# Mutations in a nanobody designed against an RNA-binding S4 domain-containing protein

The target is an RNA-binding S4 domain-containing protein, with the sequence: MSTRIDAWVWSVRLFKTRSAAAEACRAGHVKLNDATVKPAQAVSVGDTVRAWVNHREYVYEVTALVSKRVGAPVARQCYIDHSPPPPSKELLSSIPQRDRGAGRPTKKERRETDRLRGRA

The starting nanobody, numbered sequentially along its chain like the target, is: EVQLVESGGGLVQAGGSLRLSCAASGSTVADDGVGWYRQAPGKQRVVVASIIIFDLRDYSNSVKGRFTISRDNAKNTVYLQMNSLKPEDTAVYYCWLLDGRRPLYWGQGTQVTVSS

The two are predicted to dock like this:
């Protein structure tokens, strides 16, 4: 089964939208096995996905190939998490943030996630 | 405490088959992500097969079509059926259990050696 890297990182909730995931790939903020990627590149079981999101490095070893957005409990089963610890609170507060609510689900985003889970 | 015990390894000729078992205790295999990885001498470990919730199963490209992962929830056991074995499949095989909230657990491993 072939799964695009932009779909996979969105599916496991590293990025809020497919377009944000694709943009991150083009910008070099997503790497697959230490190489930059095009959004359409295939990801395979056992690959290492590295992403830089909101001043934090994520390092996920792919265990399952999903191409639809899944809820957080299911997403956590799709990778082994090798990420370093998050930056300290003081460091995070000194970095400009796009949105105070960025990175946590809003009511609207929760409804969309629940709808996708209901069709699965 | 979670414990995982692998068994079923051994020496086999190329083209042969083995079935590995992983008995779990202290946790259940039914709702967690479970799988197998292997480590050949001097190499990094690699994931070869997984099952997640709703029995979604995935395999690395090197084993697709030859290996089959399964689980028996009543016995709390994960299996790896390995067919058409090749010398490059020689490794120590470990099962793992993962839900993303607890530490990754793995067992002691079972040696598989495939002779040409």
């Amino acid at each position: 089964m072939s799964t695009r890297i932009d779909a996979w990182v969105w599916s496991v909730r590293l990025f809020k939208t497919r377009s944000a995931a694709a943009e991150a790939c083009r910008a070099g903020h997503v790497k697959l096995n230490d190489a930059t990627v095009k959004p359409a590149q295939a990801v395979s079981v056992g690959d290492t996905v590295r992403a830089w999101v909101n001043h934090r490095e994520y390092v996920y070893e792919v265990t399952a190939l999903v191409s639809k957005r899944v809820g957080a409990p299911v997403a956590r089963q799709c990778y082994i998490d090798h990420s370093p610890p998050p930056p300290s609170k003081e460091l995070l507060s000194s970095i400009p943030q796009r949105d105070r609510g960025a990175g946590r689900p809003t009511k609207k985003e929760r409804r969309e996630t629940d709808r996708l889970r209901g069709r699965a | 405490e979670v414990q995982l015990v692998e068994s079923g390894g051994g020496l086999v000729q190329a083209g042969g088959s083995l079935r590995l078992s992983c008995a779990a205790s202290g946790s259940t295999v039914a709702d967690d992500g479970v799988g197998w990885y292997r480590q050949a001498p001097g190499k990094q470990r690699v994931v070869v097969a997984s099952i997640i919730i709703f029995d979604l199963r995935d395999y690395s490209n090197s084993v697709k079509g030859r290996f089959t992962i399964s689980r028996d929830n009543a016995k709390n056991t994960v299996y790896l059926q390995m067919n058409s074995l090749k010398p490059e499949d020689t490794a120590v095989y470990y099962c793992w259990l993962l839900d993303g909230r607890r530490p990754l657990y793995w067992g002691q491993g079972t040696q598989v050696t495939v002779s040409s």

All structures and outcomes described here are predicted by computation, and none has been measured.

Variant 1. The predicted outcome of D31S for engagement of the target is a loss against the starting design, which serves as the reference. Binder residue 31, in CDR1, hydrogen-bonds through its backbone to target Gln77 as either aspartate or serine, and binder Ser60 gains a contact with target Val45. These contacts do not explain the decline. Asp31 stays.

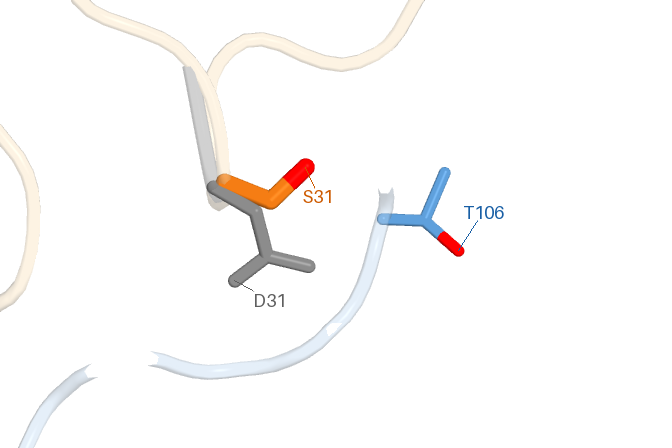
D31S near target Thr106, with the old binder laid onto the new pose; in close-ups the old side chain is gray, the new one orange and target residues blue. In every panel, a dashed line is a polar contact in that particular model; the text follows the consensus of the predictions, so the two can differ.

Variant 2. In terms of binding, F54Y is predicted to make the nanobody superior to the reference. Phe54, in CDR2, has no consistent partner, whereas tyrosine rests against target Glu109 and Leu116, and binder Arg57 gains a backbone hydrogen bond to target Arg117. A hydroxyl-bearing ring may suit this mixed polar and nonpolar surface near the target's C-terminus. The variant becomes the reference.

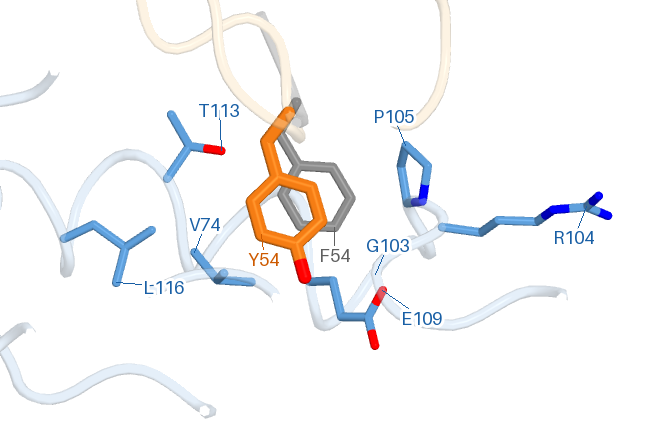
F54Y among target residues including Val74, Glu109, Thr113 and Leu116, with the old binder laid onto the new pose.

Variant 3. In the L56E variant, the modelled bond with the target is much weaker than in the reference. Leu56 of CDR2 lies against target Thr113 and Arg117, but glutamate holds neither. The nanobody shifts: its Tyr54 trades target Glu109 for Val74, its Ile52 leaves target Ala64, and its Arg57 loses the bond to target Arg117. Leucine probably supplies a nonpolar surface that a carboxylate cannot replace, even near an arginine. Leu56 stays.

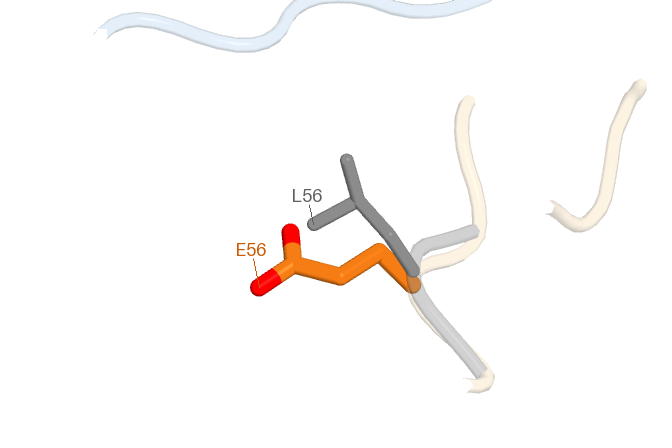
L56E, with the old binder laid onto the new pose and no target residue close enough to be drawn.

Variant 4. Introducing D32K + D58G is expected to raise binding. In CDR1, Asp32 forms a salt bridge with target Arg98, while lysine only grazes target Gln77. In CDR2, Asp58 contacts target Val45, Ala64 and Leu65, bonds to the Leu65 backbone and pairs with target Arg117; glycine merely brushes target Val45 and Thr63. The nanobody repositions, and its Val47, Tyr54 and Leu56 lose target Val45, Glu109 and Arg117, respectively. The contacts, mostly losses, do not account for the gain. Both mutations enter the reference.

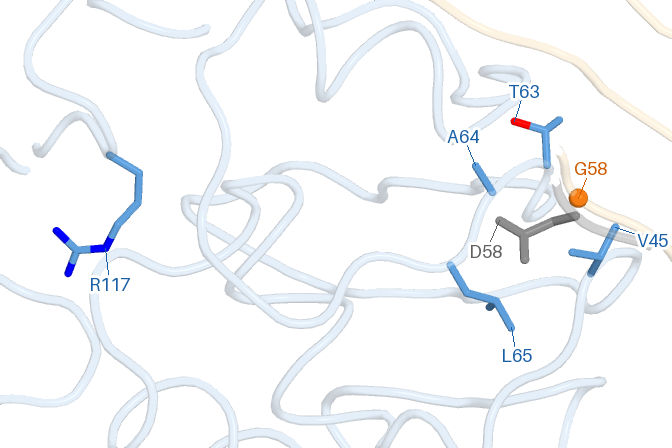
D58G with target Val45, Thr63, Ala64, Leu65 and Arg117.

Variant 5. For engagement of the target, R101A + R102G brings essentially no predicted change. Neither CDR3 position makes a lasting contact before or after, which is probably why two long, charged side chains can be removed at no evident cost. The reference is unchanged.

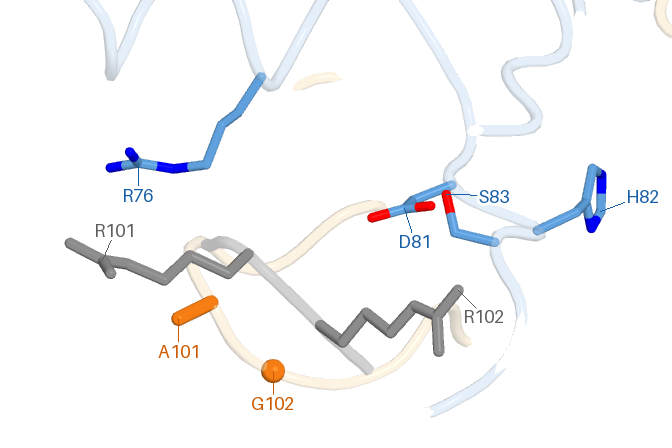
R101A and R102G near target Arg76, Asp81, His82 and Ser83.

Variant 6. S50H + Y54I + G58M is predicted to make the binder far inferior to the reference, and no reliable binding pose emerges. All three positions lie in CDR2. In the reference, Ser50 sits against target Thr63 and hydrogen-bonds to its backbone, Tyr54 skims target Val74, and Gly58 lies lightly on target Val45 and Thr63. Histidine and methionine may crowd the Thr63 loop, but no single mutation can be blamed. None is kept.

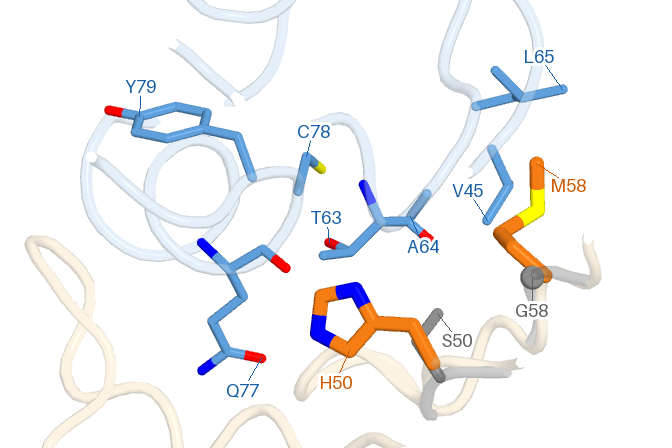
S50H and G58M laid onto the earlier design's pose, among target residues including Val45, Thr63, Ala64 and Leu65.

Variant 7. With D31V + L56Y + L98I, the computed bond with the target is much weaker. Binder Val31 preserves the backbone hydrogen bond to target Gln77. Where binder Leu56 only grazes target Ala64, Leu65 and Val66, tyrosine settles against the first two and bonds to the Leu65 backbone. In CDR3, Leu98 contacts target Ile80, but isoleucine meets target Gln77 instead. Giving up a hydrophobic pairing could outweigh the new hydrogen bond, though the mutations are not separated. The reference stands.

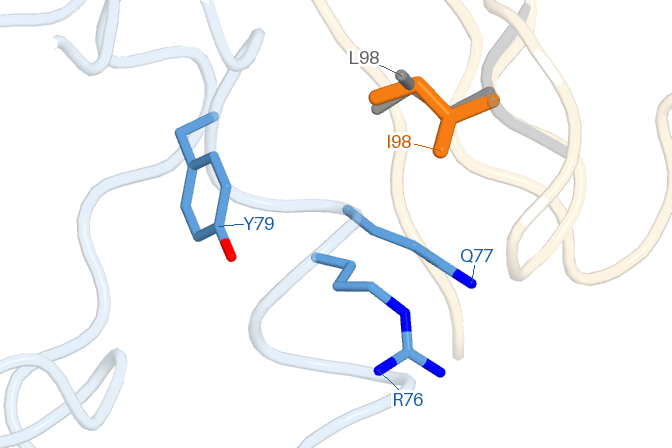
L98I with target Arg76, Gln77 and Tyr79, the old binder laid onto the new pose.

Variant 8. Introducing S50T + Y54R + Y59T into CDR2 is expected to lower binding sharply. Thr50 retains serine's contact and hydrogen bond with target Thr63, Arg54 loses tyrosine's slight touch on target Val74, and Thr59 brushes target Val45 as tyrosine does. The nanobody moves, and the backbone bond to target Gln77 passes from its Asp31 to its Gly33. Such modest changes explain little, although the two tyrosines may help shape the binder itself. All three mutations are dropped.

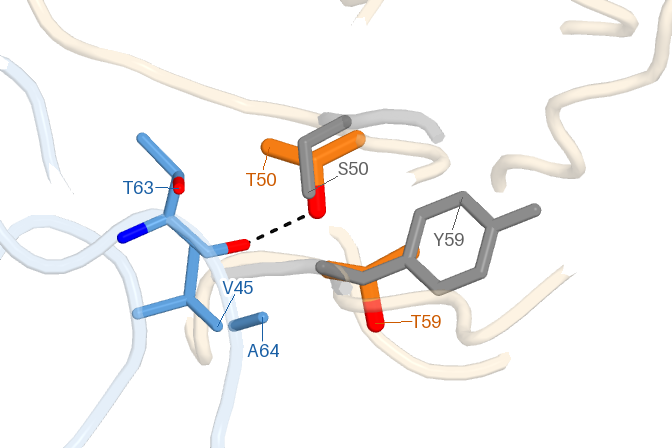
S50T and Y59T with target Val45, Thr63 and Ala64.

Variant 9. The modelled outcome of I52L + R101Y is about the same as for the reference. Ile52 of CDR2 contacts target Gln77, and leucine extends this to target Ala64 and Cys78. Binder Tyr101 lies against target Arg76, where arginine has no regular partner. Either nonpolar isomer seems to fit position 52, and the added contacts bring no net benefit. Neither mutation is carried forward.

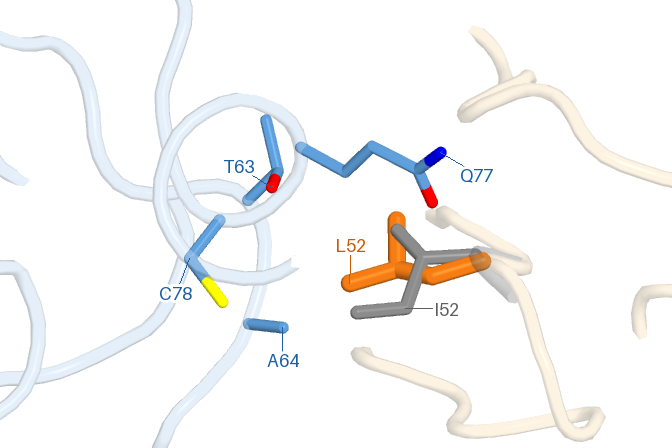
I52L with target Thr63, Ala64, Gln77 and Cys78.

Variant 10. G58D + R101S leaves the binder on par with the reference in predicted binding. The restored Asp58 regains target Val45, Ala64 and Leu65, including the bond to the Leu65 backbone, and as the nanobody shifts its Val47 recovers target Val45. Binder Ser101, like the arginine, makes no lasting contact. Aspartate and glycine thus seem comparable at 58, which hints that D32K drives the gain in variant 4, though R101S clouds the comparison. The reference keeps Gly58 and Arg101.

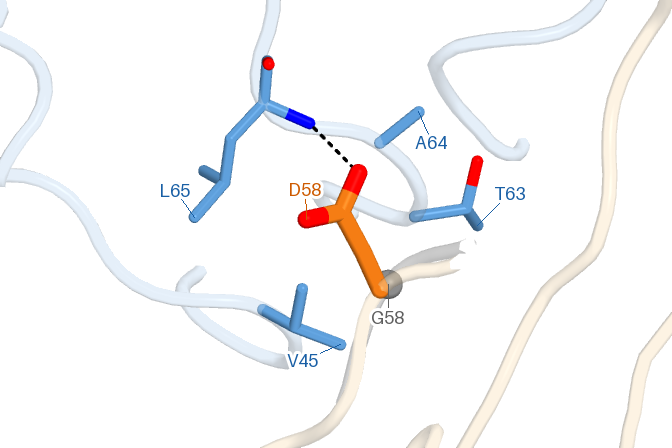
G58D with target Val45, Thr63, Ala64 and Leu65, the old binder laid onto the new pose.

Variant 11. In the G33T + Y59F variant, the predicted bond with the target is far weaker. Gly33 of CDR1 has only a marginal contact with target Gln77; threonine hydrogen-bonds to it, while binder Asp31 loses its backbone bond to the same residue. Binder Phe59 grazes target Val45 just as tyrosine does, and binder Tyr37 gains target Ile80. Threonine may disturb the fit around Gln77, or the missing hydroxyl at 59 may matter within the nanobody. Neither change is kept.

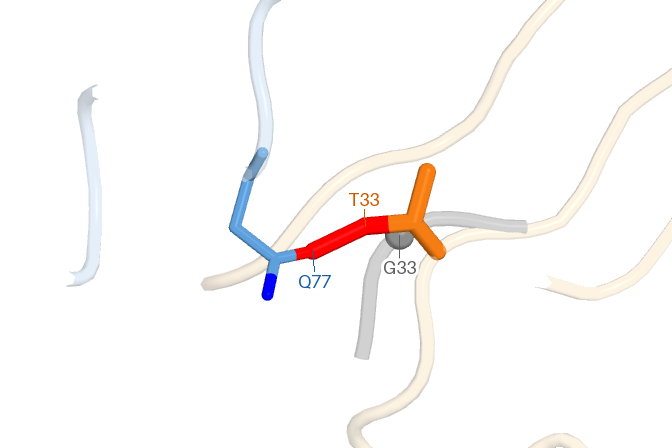
G33T with target Gln77.

Variant 12. Introducing G33A + L56I + R102G is predicted to raise binding. Alanine turns the marginal contact of binder residue 33 into close packing against target Gln77. Binder Ile56 gives up leucine's light contacts with target Ala64, Leu65 and Val66, and binder residue 102 remains unengaged. A methyl group filling a small gap beside the Gln77 helix is a plausible cause, but no variant isolates it. All three mutations pass into the new reference.

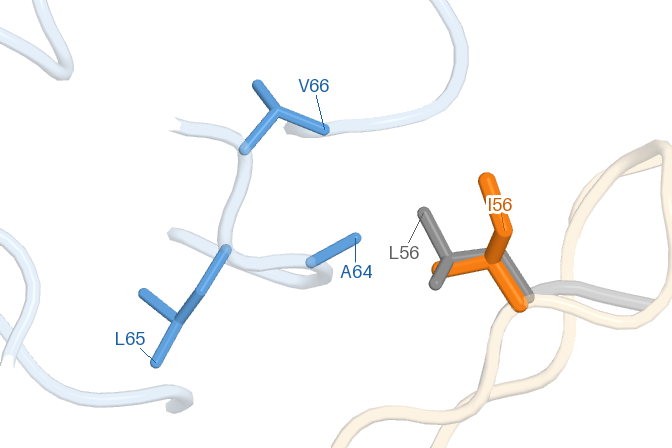
L56I with target Ala64, Leu65 and Val66.

Variant 13. The computed outcome of R101Y for engagement of the target is no appreciable change. In the present reference, binder Arg101 lies against target Arg76, bringing two positive charges together. Tyrosine keeps the contact without the like charge, and binder Leu98 also reaches target Arg76. Any repulsion therefore seems to cost little. Arg101 stays.

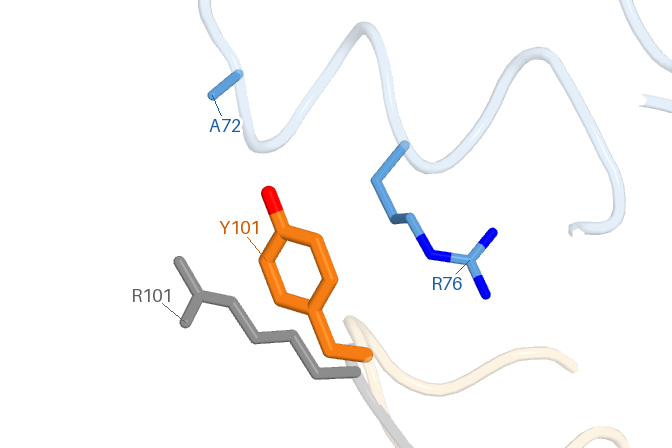
R101Y with target Ala72 and Arg76.

Variant 14. Y59R makes the binder far inferior to the reference in predicted binding, and the complex cannot be modelled with confidence. Tyr59 of CDR2 only skims target Val45, too slight a contact to explain the loss. Since the variants with threonine or phenylalanine here also fare badly, albeit alongside other mutations, tyrosine may support the nanobody's own structure. It is retained.

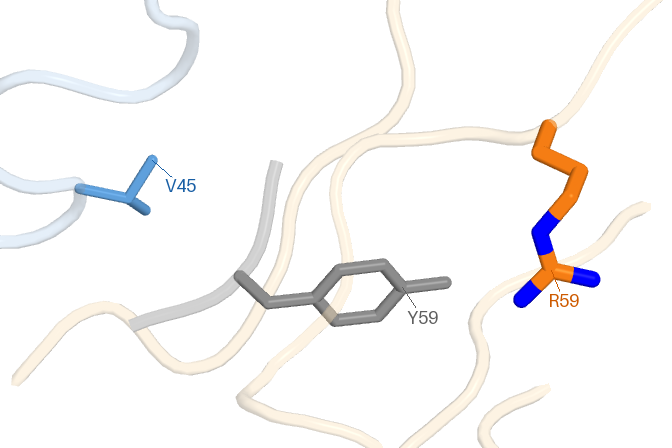
Y59R laid onto the earlier design's pose, near target Val45.

Variant 15. In the G58A variant, the modelled bond with the target is weaker than in the reference. Binder Gly58 brushes target Val45 and Thr63, and alanine adds equally faint contacts with target Ala64 and Leu65. Size alone is an unlikely cause, since the larger aspartate is tolerated in variant 10. A side chain here may need to pay its way with a hydrogen bond, which a methyl group cannot form. Gly58 stays.

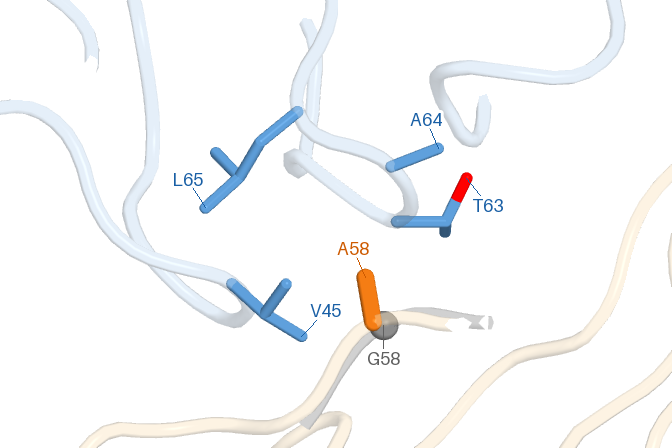
G58A with target Val45, Thr63, Ala64 and Leu65.

Variant 16. Introducing A33L + Y59F is expected to reduce binding greatly, and it leaves no dependable pose. In the reference, binder Ala33 fits against target Gln77, while binder Tyr59 just reaches target Val45. Leucine may be too large for the space beside the helix, but Y59F also appears in variant 11 and could contribute to both losses. The reference stands.

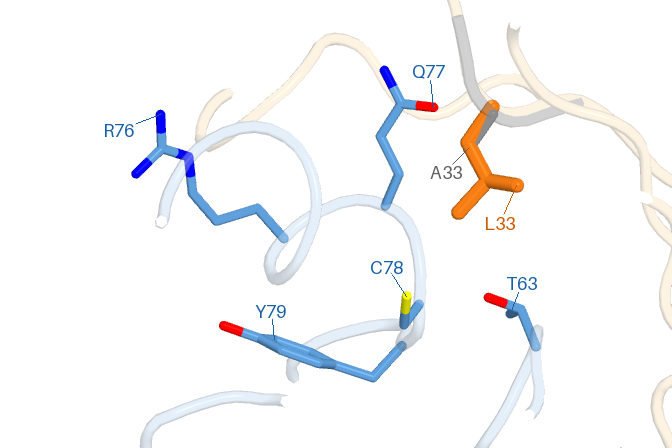
A33L laid onto the earlier design's pose, among target residues including Thr63, Arg76, Gln77 and Cys78.

Variant 17. The predicted outcome of A33L + W96D is a large loss, with the nanobody's placement uncertain. Besides replacing the alanine that meets target Gln77, the pair removes Trp96 of CDR3, whose ring spans target Thr63 and Ile80. A short, charged aspartate is unlikely to cover that largely nonpolar surface, though Leu33 alone might be enough to cause the decline. Both mutations are set aside.

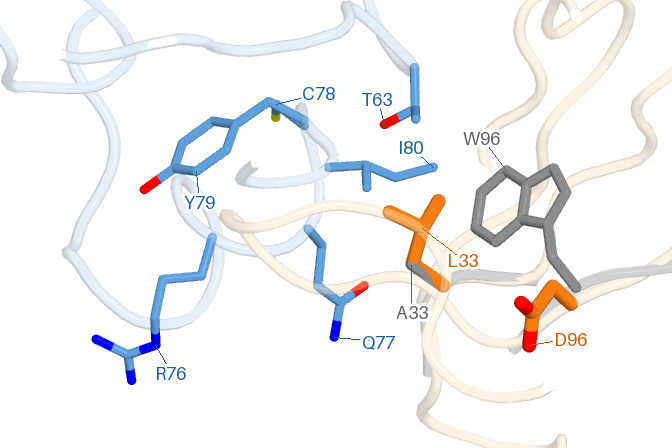
A33L and W96D laid onto the earlier design's pose, among target residues including Thr63, Gln77 and Ile80.

Variant 18. In modelled binding, G58I + W96Y makes the nanobody far inferior to the reference, again without a trustworthy pose. Isoleucine puts a branched, nonpolar group where binder Gly58 grazes target Val45 and Thr63, and tyrosine offers a smaller ring than binder Trp96 for covering target Thr63 and Ile80. The result with Ala58 casts suspicion on isoleucine, but the two effects cannot be separated. Neither is kept.

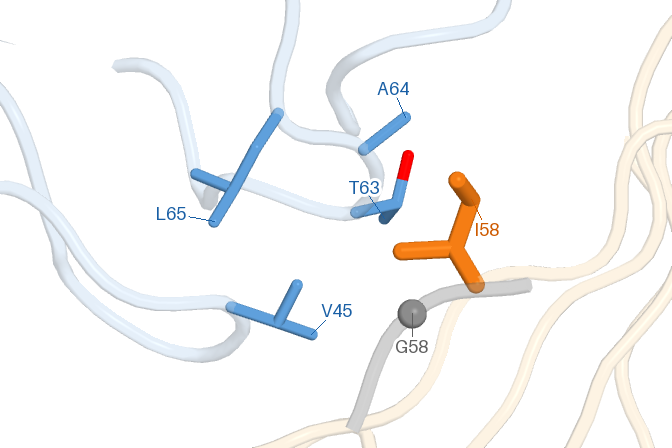
G58I with target Val45, Thr63, Ala64 and Leu65.

The best design overall is variant 12, which carries D32K + G33A + F54Y + L56I + D58G + R102G. It is predicted to bind far better than the starting nanobody, and its interface is modelled with confidence. Its sequence is: EVQLVESGGGLVQAGGSLRLSCAASGSTVADKAVGWYRQAPGKQRVVVASIIIYDIRGYSNSVKGRFTISRDNAKNTVYLQMNSLKPEDTAVYYCWLLDGRGPLYWGQGTQVTVSS

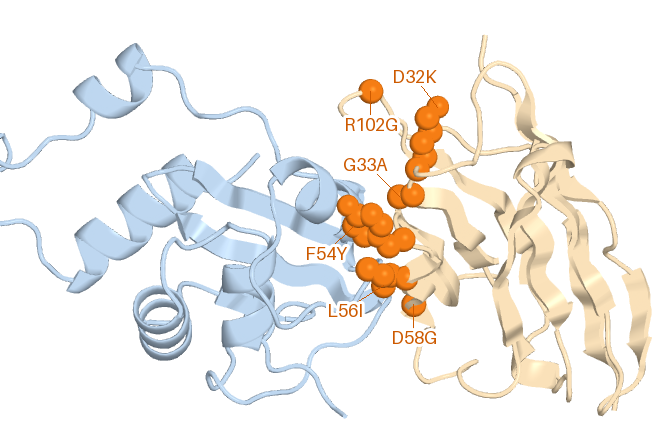
The whole final complex, with the target pale blue, the binder pale orange and the side chains that differ from the start as orange spheres.

The predictions favor a binder that holds the target around Gln77, Thr63 and Ile80. Target Gln77, on a helix, takes backbone hydrogen bonds from binder Asp31 and Ile53 and is flanked by binder Ala33 and Ile52, with Ile53 also covering target Val74. The favored side chains are small at 33 and aliphatic at 52 and 53. Target Thr63 is met by the small hydroxyl side chain of binder Ser50 and by binder Val47 and Trp96, while target Ile80 lies against binder Tyr37, Trp96 and Leu104, a surface suited to aromatic and aliphatic groups. Framework Tyr37 and Val47 hydrogen-bond to target Glu61, and framework Asn61 to target Ser44. Several of these binder positions are never mutated, so their importance rests on the modelled structure alone.

Elsewhere in the binder, the predictions favor tyrosine at 54 and 59, glycine or a hydrogen-bonding aspartate at 58, and probably lysine at 32, while 101 and 102 tolerate change. They argue against serine at 31, glutamate at 56, nonpolar side chains at 58 and arginine at 59. On the weaker evidence of combined mutations, they also discourage anything larger than alanine at 33 and any replacement of Trp96.